# Fitting a minibinder to an AraC-type domain

The surface this binder covers is mostly beta sheet, with a patch of aromatic and aliphatic side chains, a rim of polar and charged residues, and a strand whose backbone is open to hydrogen bonding. It belongs to an AraC-type arabinose-binding/dimerisation domain-containing protein from Gammaproteobacteria.

Target sequence: MSLFQNKSDYFLKGEDQLDVFHLGPHGCDVMFSRYEADTAVNTAINAVNCKCLVVQGTLSLTIDQHRTHYQTGDWFEIPRHTEYDLHYNSDCSIIEFWFDPPR

Starting binder: EYIENHRIPASLFYENPSLWEALEAVNRATGSRRAKRRALRRFLRELRRVLRERGLPPPRFRRRRV

This is the structural model for those sequences.
Amino acid sequence: MSLFQNKSDYFLKGEDQLDVFHLGPHGCDVMFSRYEADTAVNTAINAVNCKCLVVQGTLSLTIDQHRTHYQTGDWFEIPRHTEYDLHYNSDCSIIEFWFDPPR
Amino acid sequence: EYIENHRIPASLFYENPSLWEALEAVNRATGSRRAKRRALRRFLRELRRVLRERGLPPPRFRRRRV
Repeated sequence: MSLFQNKSDYFLKGEDQLDVFHLGPHGCDVMFSRYEADTAVNTAINAVNCKCLVVQGTLSLTIDQHRTHYQTGDWFEIPRHTEYDLHYNSDCSIIEFWFDPPR
Repeated sequence: EYIENHRIPASLFYENPSLWEALEAVNRATGSRRAKRRALRRFLRELRRVLRERGLPPPRFRRRRV
């Protein structure tokens, strides 16, 4: 069974925004992902909140036509139900925090 | 198909305060990229220690298909 199966079935209700640094009672799945340079994710929407830490590399995230660049040591967030594009400018190693729905 | 086998449940952070504190240190690191990298290395070192104590394999960055 893939670790990524059924991720689209998770989502956070209401205005709950989990702070990774205070994980809280809701918890999250933590994934260690590697992306090759020039990988692109186009017009994606996640069912759950995602917060990511760039361990190595550079990338850009576009939400609502605003492009932001991130590099090693930076955090970025992709709120659930939000359309986004990602472009990995280099090989990237990312720690991804995928939040469980609130209880 | 490529399957990532390293999932770390959030309960690991609740059960290991030092791991949670190390992750917070990454968020609080300011100034230079060196400070952020140092905090990252400390976090990864602590994570590996906690996993080893539980008999779990160390985390590996796995290729994602998009």

The 66-residue binder has a short strand near its N terminus, three helices and a C-terminal tail. Each variant is made from the best design so far and compared with it. All structures and binding outcomes here are computer predictions, with nothing measured in the lab.

## 1. What do E to Y at position 4, I to F at position 8 and F to L at position 61 do?

Their predicted effect is negative, and the starting design stays. In that design, binder E4 has no steady contact, I8 touches target V30 and F32, and binder F61 rests on a patch including target F32, V55 and I95. Reshaping two hydrophobic contacts may spoil the fit, but the variant cannot be placed reliably and no single substitution can be blamed.

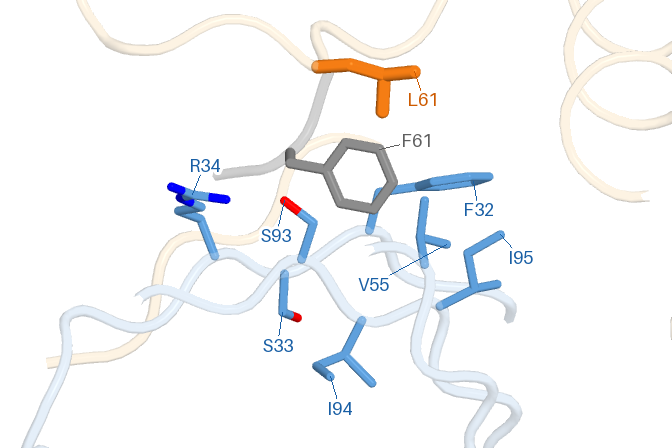
F to L at position 61, overlaid on the earlier pose, with the old side chain gray, the new one orange and target residues including F32, V55 and I95 blue. Throughout, dashed lines are the polar contacts of just the one model drawn; the text goes by what most predictions agree on, which may be fewer bonds.

## 2. What about N to H at position 5, H to Q at position 6 and N to W at position 27?

The predicted effect is positive, and all three are carried forward. In the binder's strand, H5 gains a contact with target M31, and Q6 settles against target F32. In the second helix, N27 touches only target F21, whereas W27 reaches target L18, K51 and W75. A broad indole ring plausibly suits these hydrophobic side chains and the lysine's carbon stem, though this variant alone cannot divide the credit.

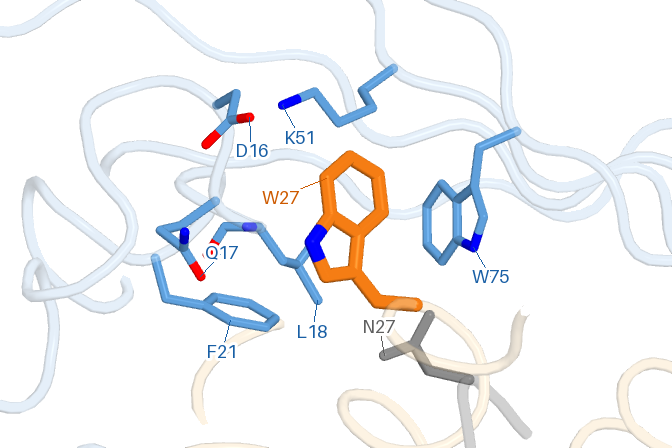
N to W at position 27, with target L18, F21, K51 and W75.

## 3. What happens on going back from W to N at position 27?

The reversal has a negative predicted effect, so W27 stays. Because binder H5 and Q6 remain, this isolates a contribution from the tryptophan. The new pose is uncertain, but a small amide probably cannot replace the ring's packing against target L18, K51 and W75.

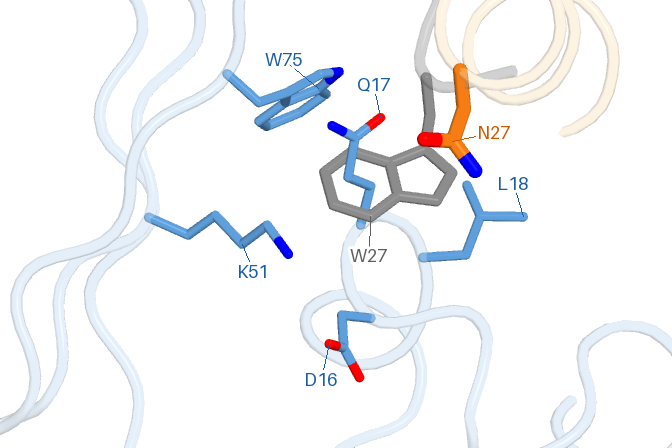
W to N at position 27, beside target L18, K51 and W75.

## 4. How does W to Q at position 27 compare?

Its predicted effect is also negative, and it is dropped. Glutamine reaches one carbon farther than asparagine, yet gives no dependable pose either. Together, the two results suggest that the site around target L18 and W75 prefers a broad nonpolar surface.

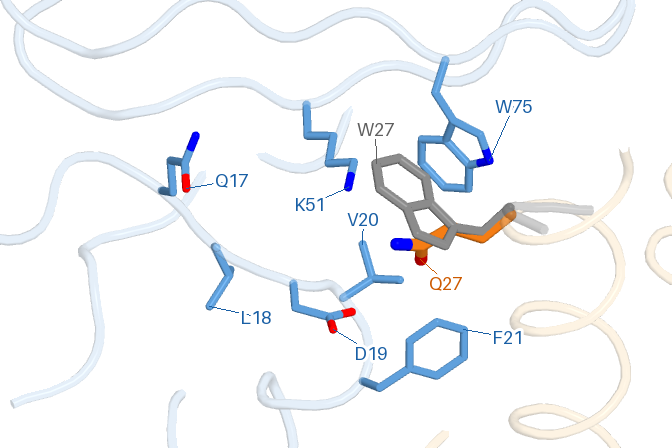
W to Q at position 27, near target L18, F21, K51 and W75.

## 5. What comes of R to E at position 7, L to Y at position 23 and R to M at position 64?

The set is discarded, with a strongly negative predicted effect. Beforehand, binder R7 grazes target D29, L23 nestles against target L18, W75 and F97, and binder R64 forms a salt bridge with target E96. Glutamate could repel the aspartate, tyrosine could crowd the hydrophobic site, and methionine cannot keep the salt bridge. Without a trustworthy pose, these remain possibilities.

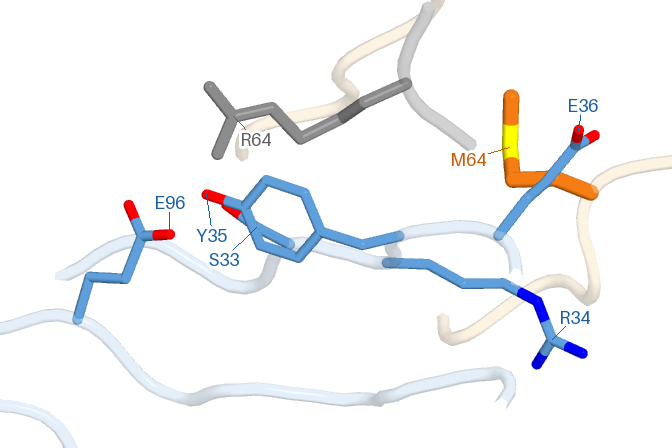
R to M at position 64, overlaid on the earlier pose, with target R34, Y35 and E96.

## 6. What does A to I at position 10 change?

The effect is predicted to be negative, so alanine remains. Binder A10, in the first helix, sits against target F21 and C28. A branched side chain may be too bulky where a methyl group fits, although the variant's placement is too uncertain to show a clash.

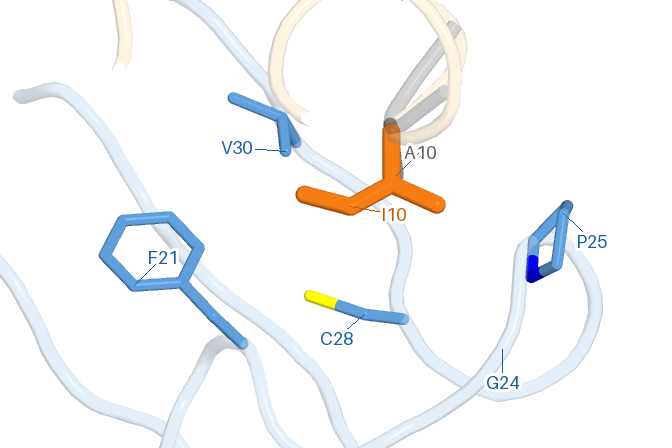
A to I at position 10, with target F21, C28 and V30.

## 7. How do Q to Y at position 6, Y to K at position 14 and R to Y at position 33 fare?

Together they have a large negative predicted effect, and none is kept. In the best design so far, binder Q6 leans on target F32, Y14 packs against target F21 and hydrogen bonds to its backbone, and binder R33 touches target Q71. Losing the ring at position 14 is one possible cost, but no clear pose emerges and the three effects cannot be separated.

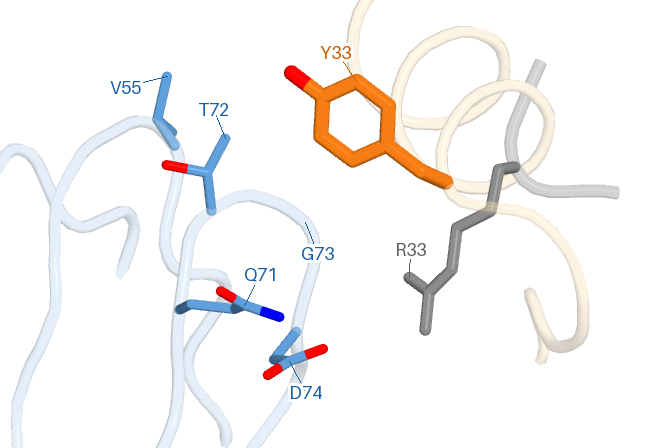
R to Y at position 33, beside target Q71, T72 and D74.

## 8. What is the effect of I to M at position 8?

It is negative in the prediction, and isoleucine stays. In the loop after the binder's strand, M8 still touches target V30 and F32 and makes a backbone hydrogen bond with V30. However, binder A10 and Y14 lose their contacts with target F21, so the cost may lie in how the neighboring helix is seated.

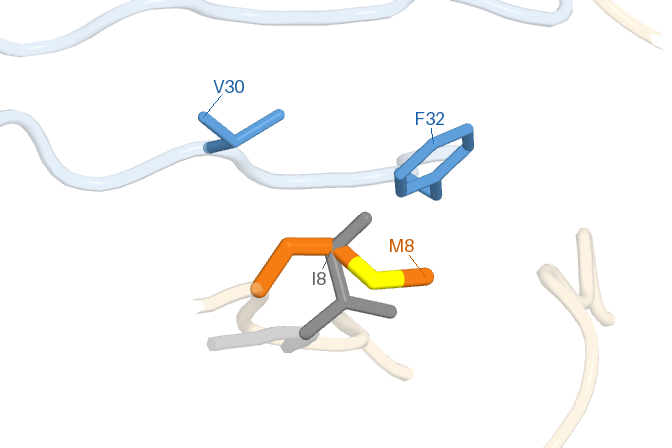
I to M at position 8, with target V30 and F32.

## 9. What follows from R to E at position 28?

A negative predicted effect follows, so arginine is retained. Binder R28, in the second helix, hydrogen bonds to target Q17, while the shorter, acidic glutamate finds no steady partner. Binder A10, F13 and Y14 also lose contacts with target F21, suggesting that the disturbance spreads beyond one bond.

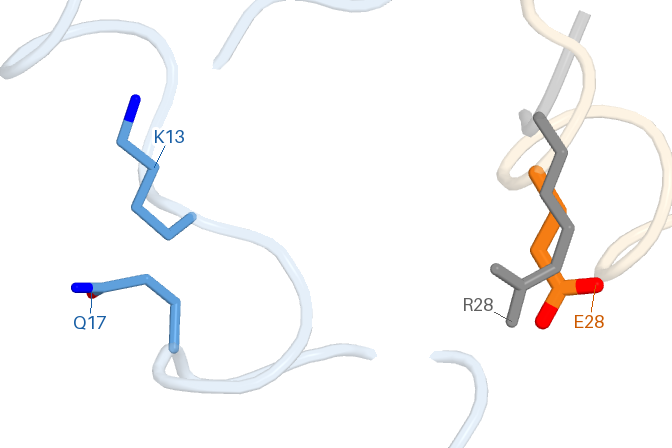
R to E at position 28, near target K13 and Q17.

## 10. How does E to S at position 1 play out?

With a positive predicted effect, this variant becomes the best design so far. Binder E1 has no lasting contact, but S1 touches target T39 and hydrogen bonds to it, a natural pairing for two small polar residues.

The pose also shifts. Binder Y2 gains backbone hydrogen bonding with target E36, while binder Y14 leaves target F21 and binder F61 leaves target S33. Removing a negative charge may help the N terminus settle beside the acidic E36 of the target.

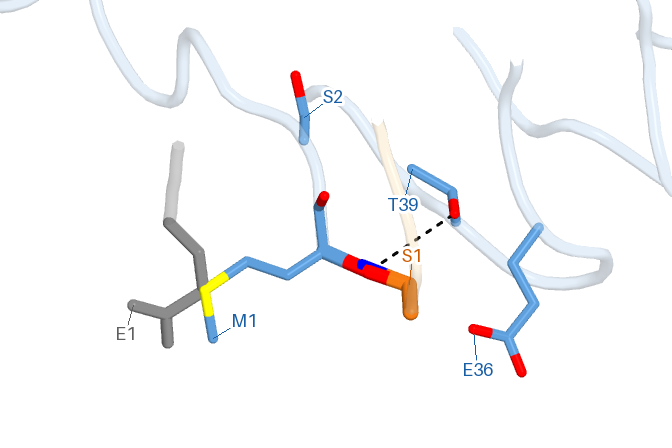
E to S at position 1, with the old binder overlaid on the new pose beside target E36 and T39.

## 11. What do Q to Y at position 6, R to D at position 7 and R to L at position 33 bring?

Their predicted effect is strongly negative, and they are set aside. Binder Q6's backbone bond with target F32 disappears, as do the salt bridges from binder R7 to target D29 and from binder R33 to target D74. In the shifted pose, Y6 only brushes target V30, D7 bonds to the backbone of target F32, and L33 rests on target T72. Binder S1 also leaves target T39, so the new contacts apparently replace too little.

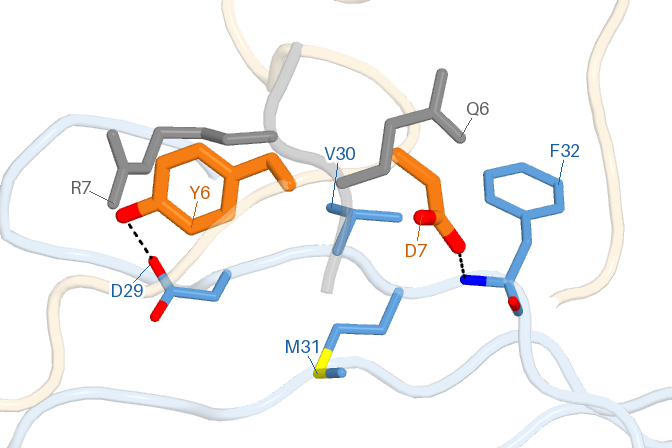
R to D at position 7 and Q to Y at position 6, with the old binder overlaid on the new pose along target D29 to F32.

## 12. What does R to D at position 7 do alone?

Even alone, its predicted effect is strongly negative, so R7 stays. The arginine lies against target M31 and forms a salt bridge with target D29. No reliable pose is found for aspartate, but a short acid facing another acid probably trades attraction for repulsion.

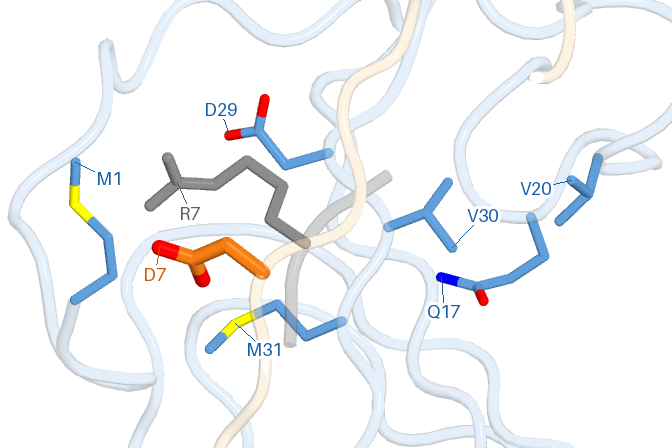
R to D at position 7, with target D29, V30 and M31.

## 13. What about L to A at position 51?

The prediction shows a large negative effect, and leucine is kept. From the third helix, binder L51 reaches target F32, which alanine fails to do. The pose shifts, costing binder S1 its hydrogen bond to target T39 and binder Q6 its packing against target F32. In this design, leucine may help brace the N-terminal segment.

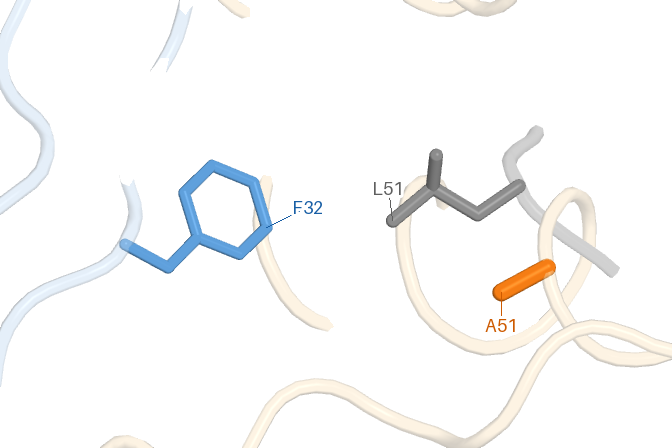
L to A at position 51, beside target F32.

## 14. What happens with Y to A at position 2, V to L at position 26 and L to R at position 44?

The combined predicted effect is strongly negative, and the variant is dropped. Before the change, binder Y2 lies against target E36, V26 against target L53 and W75, and L44 against target V55. The substitutions remove a ring, enlarge a packed side chain and bring a charge to a hydrophobic contact. Any could matter, and the pose is too uncertain to say which.

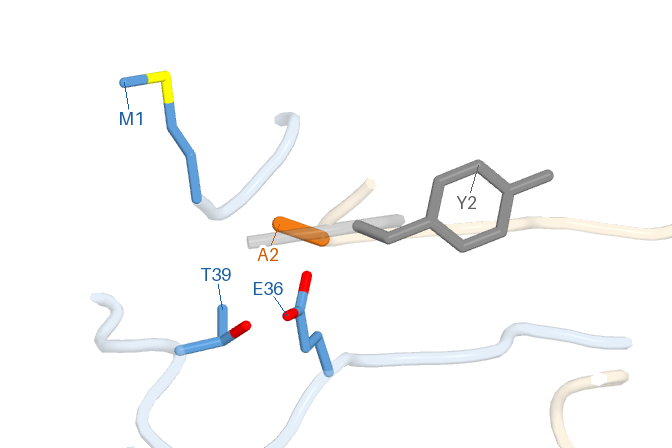
Y to A at position 2, overlaid on the earlier pose, with target M1, E36 and T39.

## 15. How does K to N at position 36 fare?

Lysine stays, because the predicted effect is negative by a wide margin. Binder K36, in the third helix, forms a salt bridge with target D74. Asparagine is shorter and neutral, so losing that charge pair is the likely cause, though the variant has no dependable pose.

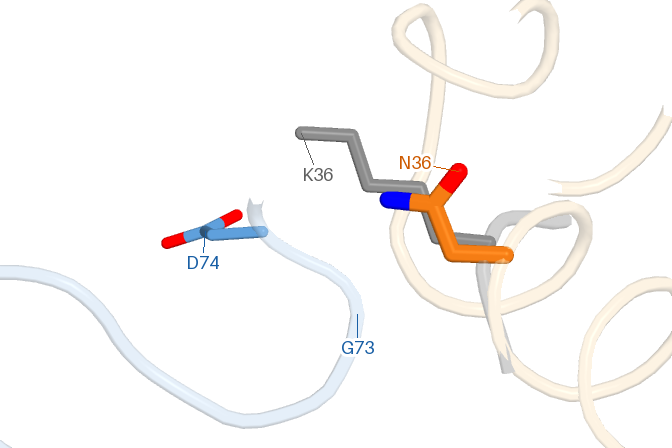
K to N at position 36, overlaid on the earlier pose, near target G73 and D74.

## 16. What does Y to A at position 14 do?

It has a strongly negative predicted effect and is not kept. At this stage binder Y14 only skims target L23 and P25, and alanine touches target H26 instead. Elsewhere some contacts appear, while binder V26 loses target W75 and binder L51 loses target F32. These mixed changes do not readily explain so large an effect.

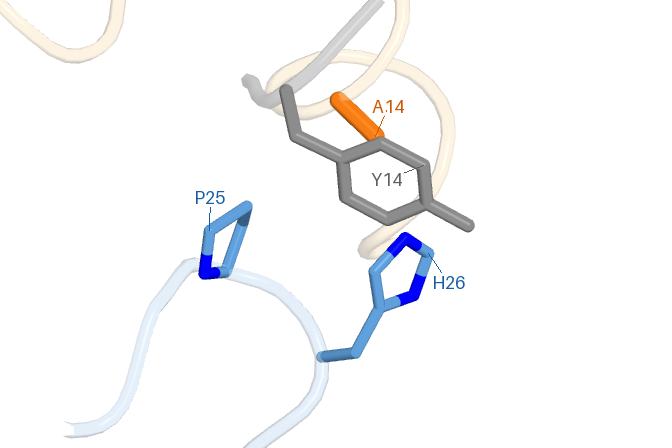
Y to A at position 14, with the old binder overlaid on the new pose beside target P25 and H26.

## 17. What comes of S to E at position 1, Q to Y at position 6 and I to F at position 8?

The predicted effect is large and negative, so none goes forward. Binder positions 1 and 8 lose their steady contacts, position 6 switches its backbone partner from target F32 to V30, and binder Y2 leaves target E36. The binder's strand appears to slip out of register, with the tail's R62 pairing with target F32 instead. No one substitution can be singled out.

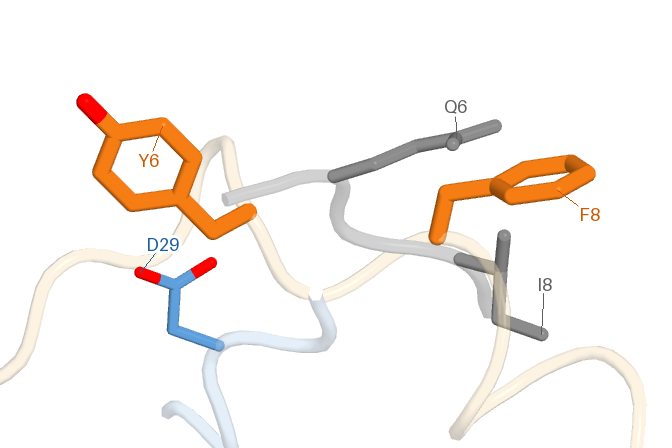
Q to Y at position 6 and I to F at position 8, with the old binder overlaid on the new pose near target D29.

## 18. What is the effect of F to M at position 61?

The predicted effect is strongly positive, and methionine is carried forward. In the tail, binder M61 keeps phenylalanine's contacts with target F32, V55 and S93 but gives up I95. Binder Y14 regains its packing and hydrogen bond with target F21, while binder Q6, L47 and L51 stop packing against target F32. A flexible hydrophobic side chain may let the binder sit more comfortably, but the contacts alone do not account for the size of the gain.

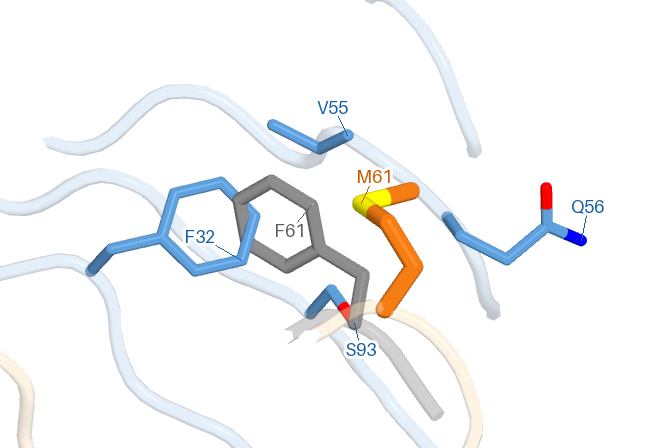
F to M at position 61, with the old binder overlaid on the new pose beside target F32, V55 and S93.

## 19. What does S to Y at position 11 change?

The predicted effect is about neutral, and serine remains. Neither side chain makes steady contact with the target from this spot in the first helix, which may explain the indifference. Elsewhere, binder W20 gains a contact with target L18, and binder Y14 loses its hydrogen bond to target F21.

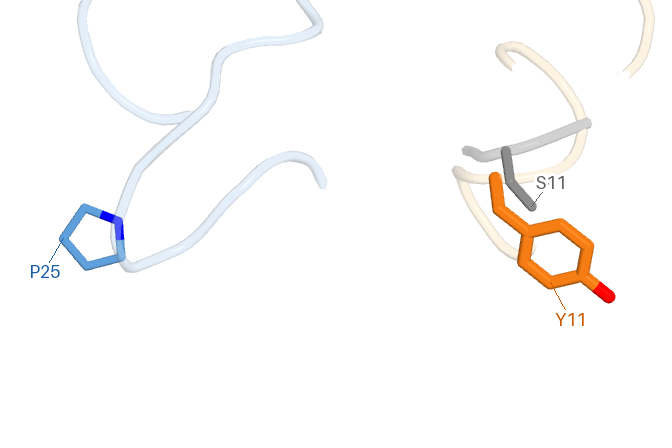
S to Y at position 11, with target P25.

## What this target wants from a binder

The best design overall is variant 18, with a confidently modelled interface and far better predicted binding than the start. It carries E to S at position 1, N to H at position 5, H to Q at position 6, N to W at position 27 and F to M at position 61.

Final binder: SYIEHQRIPASLFYENPSLWEALEAVWRATGSRRAKRRALRRFLRELRRVLRERGLPPPRMRRRRV

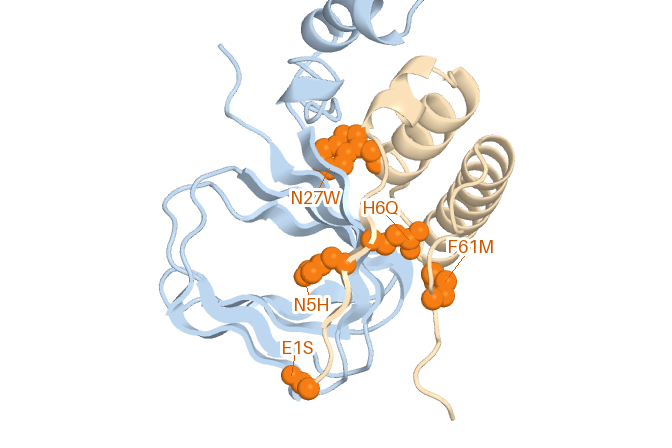
The whole final complex, with the target pale blue, the binder pale orange and the side chains that differ from the start as orange spheres.

The predictions favor an N-terminal segment paired with the target's exposed strand. Binder Y2, E4, Q6 and I8 make backbone hydrogen bonds with target E36, R34, F32 and V30, respectively, and a small, neutral serine is preferred to glutamate at position 1.

On the hydrophobic patch, they favor a large aromatic ring at binder position 27, against target L18, K51 and W75, and a flexible methionine at position 61, against target F32 and V55. Binder F13, Y14 and W20 gather around target F21, while binder L23, V26, L40, F43 and L44 cover the rest of the patch. At the rim, long basic side chains suit the target's acids: binder R7 pairs with target D29, and binder R33 and K36 with target D74.

The single substitutions argue against an acid at binder position 7 or 28, asparagine at 36, an amide at 27, methionine at 8, isoleucine at 10 and alanine at 14 or 51. Tyrosine at 6 and phenylalanine at 8 appear only in combinations with negative predicted effects, so they call for caution, though neither is tested alone.